# Tuning a minibinder against a glutathione transferase

A tryptophan sits on a helix of our target, a glutathione transferase from Pelagomonas calceolata, offering a broad ring to pack against and an NH for hydrogen bonding. Around it stretches a largely hydrophobic surface. Everything we say about structure and binding here comes from computational prediction, not measurement.

The target sequence: MDALKNALSIVPSGTAATIIVGHALLTKLMMTAMFRLKLTMKSAPKAECTKILKSQFYQRVWSAQLNEAEYAPLLTAVLLYLNSEGVAAPLASTLAVGGQVIYFWLRAFVGHYHEGGMDPPPYAPFAVVRYVALGLLVQELRGLTA

The starting design, an 86-residue minibinder: SVLKLFFKFEKKMFTKFYKQFMKEFGSDDDDDDDLEKLSALYKSLMAFLSALENGLSSETPSSVFSVFLRAVLFGDVSGVEEVEGV

Co-folded model of the target and the binder:
């Protein structure tokens, strides 16, 4: 446990905020631009656009990008504040980065959408990692505002 | 450094994304110019990630980022070849 905790304590709050903001920006911009270009190309008639929009790959990437956009502001706001106060919070920060980045790529590449929802996903453990990271970050905030 | 490792990892993941995108949606019916725009967009991202991975020790980070942003926001891929040369 202590060896695992130490291995998971390598990212301080400022670096974690940089990674989380940068990842959300890169994924949003790149994936939106790639799909926008493909869906507006001369060679993408209406039937092909419908096929793309209904595809598993599009739905996984879109859902992953939306989920990231929901969590990134929360994580970044706390991490930037902790950094401004000189609080590294390396365990919470490392878990936040790992949870966010790994969750995104697993959700984008793995999983299966079908009518009524998505199967229980292999990315779910990393959602738990993000919840743990958020809890630890709240504890750090409480320590500063007490 | 942690940032260097992160950007190296991101280069691999965005390469995997691009390959999957082209496998799924790269059509033989696509115009060569349209395929070049998708490739140029990808190459601009790779150049930006390479600059970030190498620590942006050169004074070129803003110019590489500008090339990436123009490609993403405006579809302007005119500068991509200049940054692809590494």
């Amino acid at each position: 446990m202590d060896a695992l905790k130490n291995a998971l304590s390598i990212v301080p709050s400022g670096t974690a905020a940089t990674i989380i903001v940068g990842h959300a920006l890169l994924t949003k911009l790149m994936m939106t631009a790639m799909f926008r270009l493909k869906l507006t190309m001369k060679s993408a008639p209406k039937a092909e656009c419908t096929k793309i929009l209904k595809s598993q790959f599009y739905q996984r990437v879109w859902s992953a990008q939306l989920n990231e956009a929901e969590y990134a502001p929360l994580l970044t706001a706390v991490l930037l504040y902790l950094n401004s106060e000189g609080v590294a919070a390396p365990l919470a920060s490392t878990l936040a980065v790992g949870g966010q980045v790994i969750y995104f790529w697993l959700r984008a590449f793995v999983g299966h959408y079908h009518e009524g929802g998505m199967d229980p996903p292999p990315y779910a453990p990393f959602a738990v990692v993000r919840y743990v990271a958020l809890g630890l970050l709240v504890q750090e905030l409480r320590g500063l505002t007490a | 450094s942690v940032l260097k490792l992160f950007f190296k990892f991101e280069k691999k993941m965005f390469t995997k994304f691009y390959k999957q995108f082209m496998k799924e949606f790269g059509s033989d019916d696509d115009d060569d110019d349209d395929l070049e725009k998708l490739s140029a967009l990808y190459k601009s991202l790779m150049a930006f990630l390479s600059a970030l991975e190498n620590g942006l020790s050169s004074e070129t980070p803003s110019s590489v980022f500008s090339v990436f942003l123009r490609a993403v926001l405006f579809g302007d891929v005119s500068g991509v070849e200049e940054v692809e040369g590494v």

The binder's first helix ran past that tryptophan, W105, and on toward the target's F57 and K38, while its second and third helices lay alongside. Each variant was made from the current lead and compared with it, and every swap refers to a binder position.

## F6L + F21E

We began in the first helix. Binder F6 touched the target's I19, H23 and V101, and F21 lay against its M34, F35, K38 and F57. With F6L + F21E, predicted affinity fell far below the current lead's. The binder shifted, L6 kept only V101, and E21 formed a salt bridge with K38. That charge pair apparently could not repay the lost packing, though either swap could have contributed.

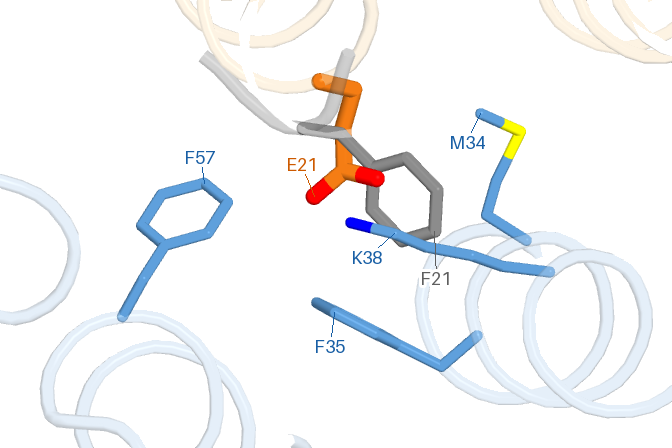
F21E near target M34, F35, K38 and F57, with the old side chain in gray, the new one in orange and target residues in blue. Here and below, any dashes link polar atoms that lie close in one sampled model; the text goes by what most predictions agree on, which may be fewer bonds.

## S27D

Binder S27, in a loop, just grazed the target's K38. Introducing S27D had no appreciable effect on predicted binding. The aspartate sat near a like charge, target E48, but a flexible loop may accommodate such a mismatch.

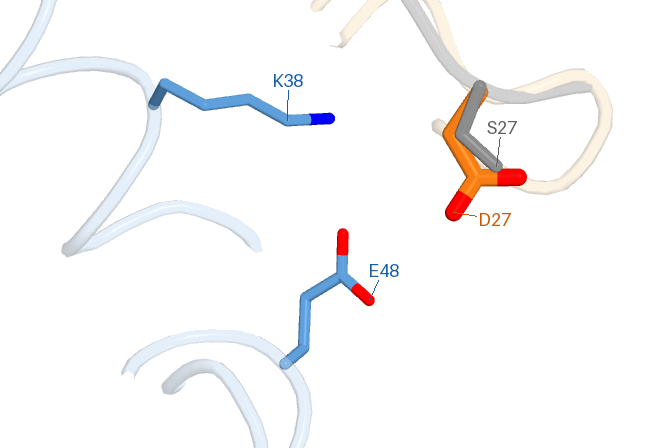
S27D with target K38 and E48.

## F48H + V72A

In the second helix, F48 rested on target L26. In the third, V72 touched target L29 and A33 and made a backbone hydrogen bond to R36. The prediction for F48H + V72A was a loss. H48 found no steady partner, and A72 kept only L29. Both swaps reduced hydrophobic cover, a plausible cause that we could not assign to either alone.

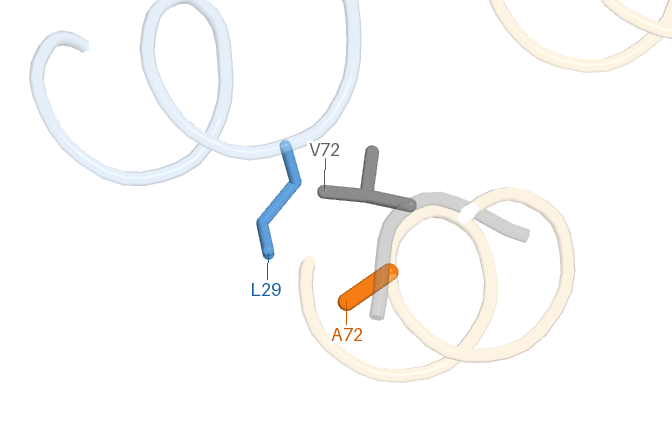
V72A with target L29, the old binder laid onto the new pose.

## F9L

Binder F9, in the first helix, lay against target V101 and W105. In the F9L variant, the modelled association was weaker than in the current lead. Leucine barely reached V101, and binder E10 also lost its packing on W105. In this design, the smaller side chain probably loosened the fit around the tryptophan.

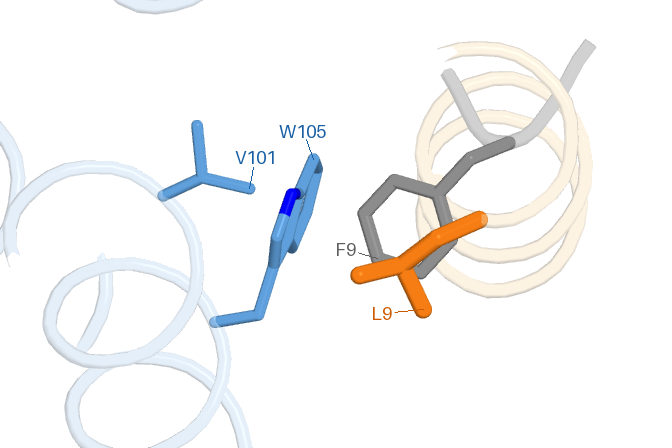
F9L with target V101 and W105.

## F21N

Now consider F21 alone, the ring that met target M34, F35, K38 and F57. Predicted affinity dropped steeply with F21N. Asparagine held only F57, the binder moved, and contacts as distant as binder L3 on target T15 disappeared. We inferred that this large hydrophobic ring helped seat the whole helix.

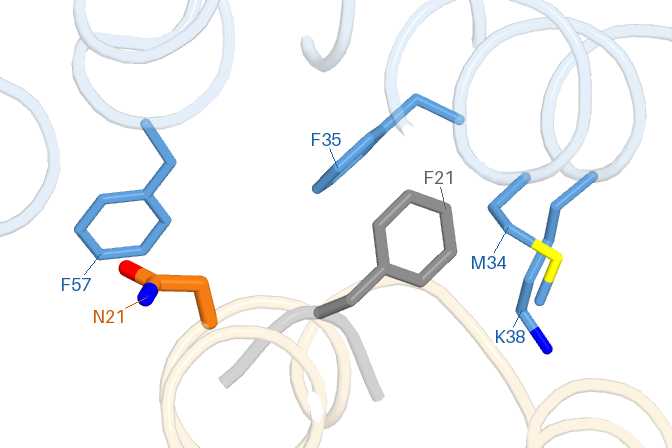
F21N with target M34, F35, K38 and F57.

## L3A

Near the start of that helix, L3 touched target T15 and I19. L3A left computed binding about where it was. Alanine still reached I19, and although contacts rearranged elsewhere, this end of the helix seemed to need little bulk.

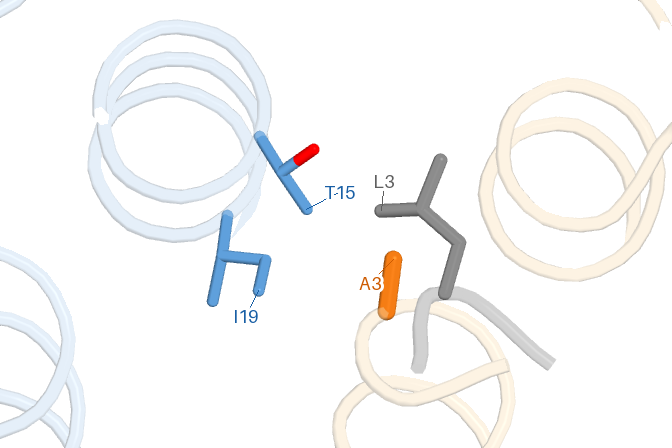
L3A with target T15 and I19.

## F9V + F25A

Binder F9 touched target V101 and W105. At the helix's far end, F25 lay against target F35, I52, S55 and F57, with a backbone hydrogen bond to K38. For F9V + F25A, the prediction was a large loss. The binder repositioned, V9 had no lasting contact, and A25 retained only I52. Shrinking both rings together probably removed too much support.

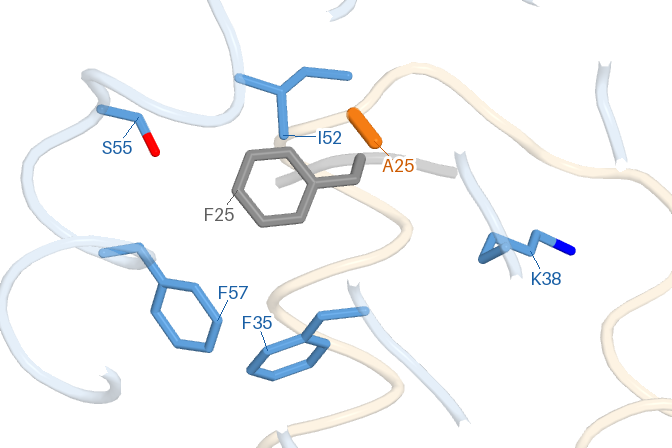
F25A with target F35, K38, I52, S55 and F57.

## D30E

The binder's loop residue D30 formed a salt bridge with target K38 and a hydrogen bond with S43. With D30E, the modelled association was about as strong as in the current lead. Glutamate kept the salt bridge, and the missing hydrogen bond seemed to matter little.

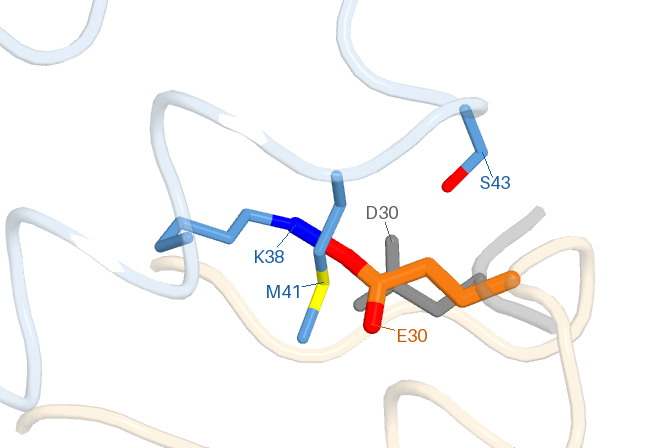
D30E with target K38, M41 and S43.

## L41I

In the second helix, binder L41 sat against target M30, A33 and M34. Predicted affinity improved with L41I, and this variant became the current lead. Isoleucine touched the same residues, but now binder F17 and Y18 also reached target M30, and binder L45 reached L26, while some other contacts lapsed. Branching closer to the backbone may have let the helices settle better around that methionine.

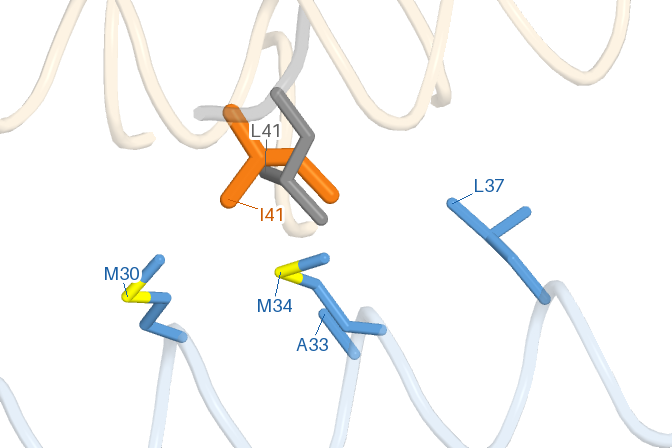
L41I with target M30, A33, M34 and L37.

## M13Q

With I41 carried forward, we come to M13, which leaned on target W105 from the first helix. Introducing M13Q made little difference to predicted binding. Glutamine still lay on the ring, suggesting that a polar side chain of similar length could serve.

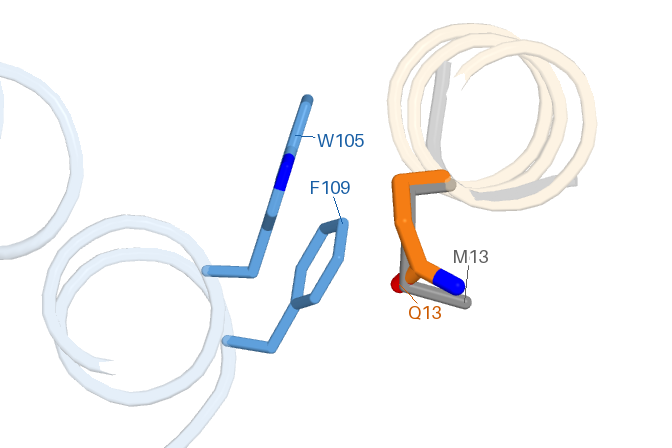
M13Q with target W105 and F109.

## F9E + F25M

Binder F9 now touched target W105, while F25 met target F35, K38, I52, S55 and F57. The prediction for F9E + F25M was essentially no change. E9 touched target A3 instead, and methionine preserved the packing of F25, apart from S55, along with the backbone hydrogen bond to K38. A long hydrophobic side chain could apparently stand in at position 25. Why losing F9 was tolerated here, unlike in F9L, the contacts did not settle; both the lead and the accompanying swap differed.

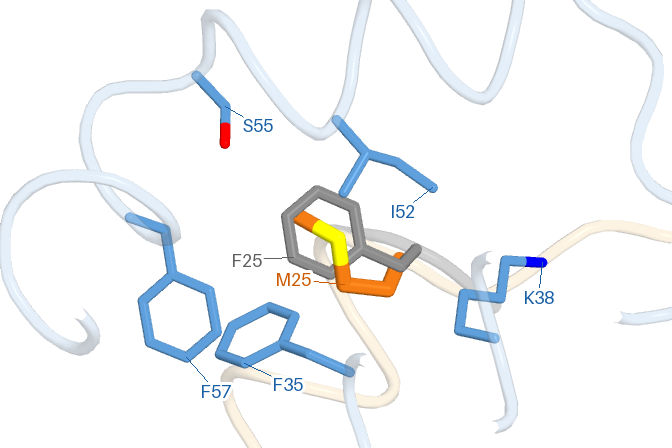
F25M with target F35, K38, I52, S55 and F57.

## Q20R

Binder Q20, in the first helix, rested on target F57. The Q20R variant was modelled to hold on about as well as the current lead. Arginine touched both F57 and F109, but binder K16 let go of F109, so this may simply have been a trade.

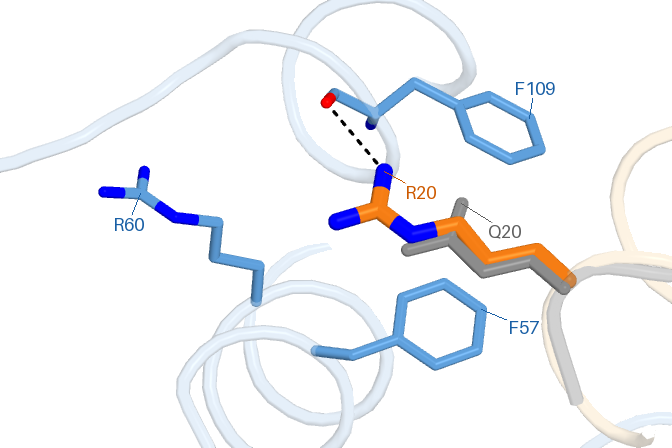
Q20R with target F57, R60 and F109.

## L3M + D30N

Binder L3 touched target T15 and I19, and D30 paired with target K38 and touched M41. Predicted affinity for L3M + D30N stayed level with the current lead's. Methionine kept leucine's partners, while N30 made no steady contact. The loop's salt bridge therefore looked dispensable, at least in this combination.

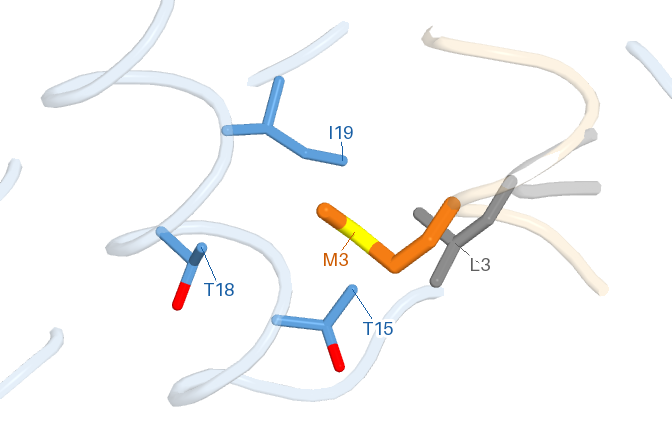
L3M with target T15, T18 and I19.

## L3I

We returned to L3 and its perch on target T15 and I19. Introducing L3I left predicted binding much the same. Isoleucine only brushed those residues, again suggesting that close packing here mattered little.

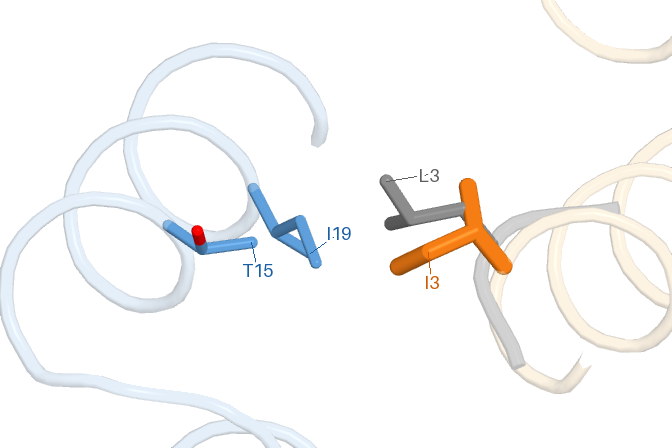
L3I with target T15 and I19.

## F21Q + I41P

Binder F21 met target M34, F35, K38 and F57, and I41 met target M30, A33 and M34. The prediction for F21Q + I41P was a heavy loss. Q21 kept only M34 and F57, while P41 touched A33 and L37, leaving both methionines. A polar replacement for the ring and a proline within a helix were both plausible causes, and this variant could not separate them.

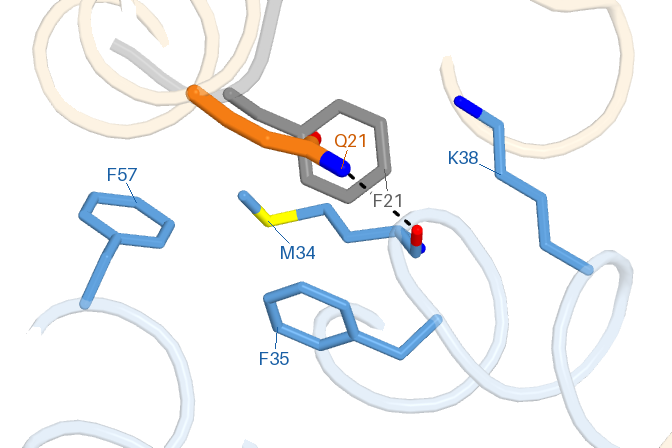
F21Q with target M34, F35, K38 and F57.

## M13P

Binder M13 lay on target W105, midway along the first helix. In the M13P variant, the modelled association was far weaker than in the current lead. Proline still touched W105, but the binder shifted and its F9 lost that tryptophan. Since glutamine had been tolerated, the likely trouble was the backbone: proline lacks the NH needed for a helical hydrogen bond.

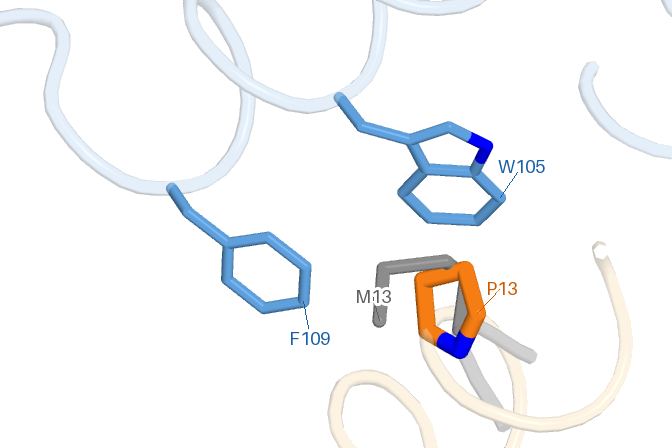
M13P with target W105 and F109.

## L3F

Next came L3F, at the binder position touching target T15 and I19. Predicted affinity showed no real departure from the current lead's. The ring added target T18, and nearby binder residues gained contacts too, but extra packing at this edge seemed to buy little.

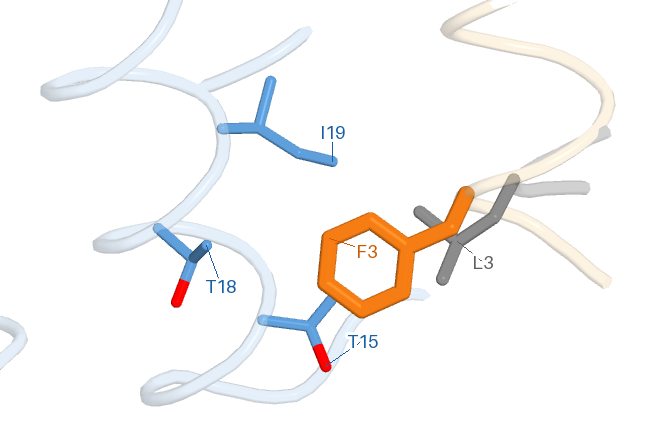
L3F with target T15, T18 and I19.

## D32E + V86I

Neither D32, in the binder's second helix, nor V86, at its tail, had a steady target contact. Introducing D32E + V86I improved predicted binding, and this variant became the current lead. The new residues stayed clear of the target too, so the contacts did not explain the gain. Glutamate generally suits a helix better than aspartate, but neither swap was tested alone.

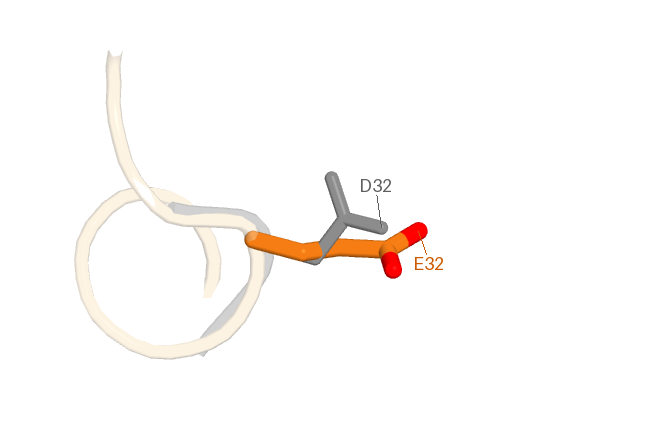
D32E, with no target residue close enough to be drawn.

## What the predictions favored for this target

The best design overall carried D32E + L41I + V86I. It was predicted to bind far better than the starting design, with a confidently modelled interface.

Its sequence: SVLKLFFKFEKKMFTKFYKQFMKEFGSDDDDEDDLEKLSAIYKSLMAFLSALENGLSSETPSSVFSVFLRAVLFGDVSGVEEVEGI

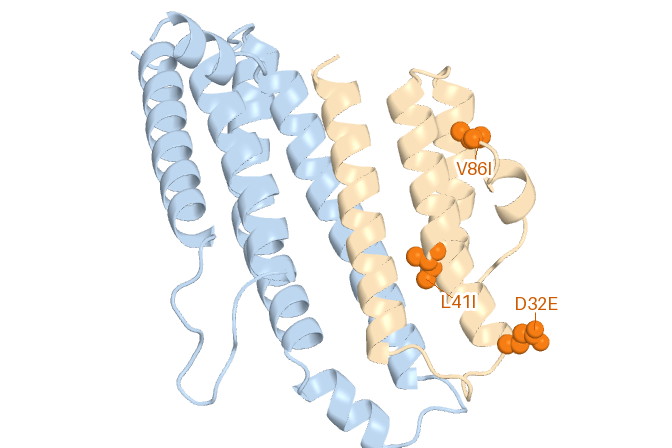
The whole final complex, with the target in pale blue, the binder in pale orange and side chains that differ from the start as orange spheres.

So what did this surface want? The predictions favored an unbroken first helix with a broad hydrophobic face. The clearest case was binder F21, against target M34, F35, K38 and F57: every variant with a polar residue there fared far worse. Beside it, position 25 appeared to suit a large hydrophobic side chain, phenylalanine or methionine. Binder F14 and F17 also packed extensively, and E10 hydrogen-bonded to target H23 and W105, though none of these was swapped.

Around target M30, the predictions favored isoleucine over leucine at binder position 41, and keeping the hydrophobic pair F48 and V72. Near target W105, binder F9 was the safer choice, although its importance depended on context. Binder positions 3, 20, 27 and 30 tolerated the swaps tried, and position 13 accepted glutamine.

What the predictions argued against was proline within the contacting helices, shrinking hydrophobic side chains together, and giving up the ring at position 21, even in exchange for a salt bridge.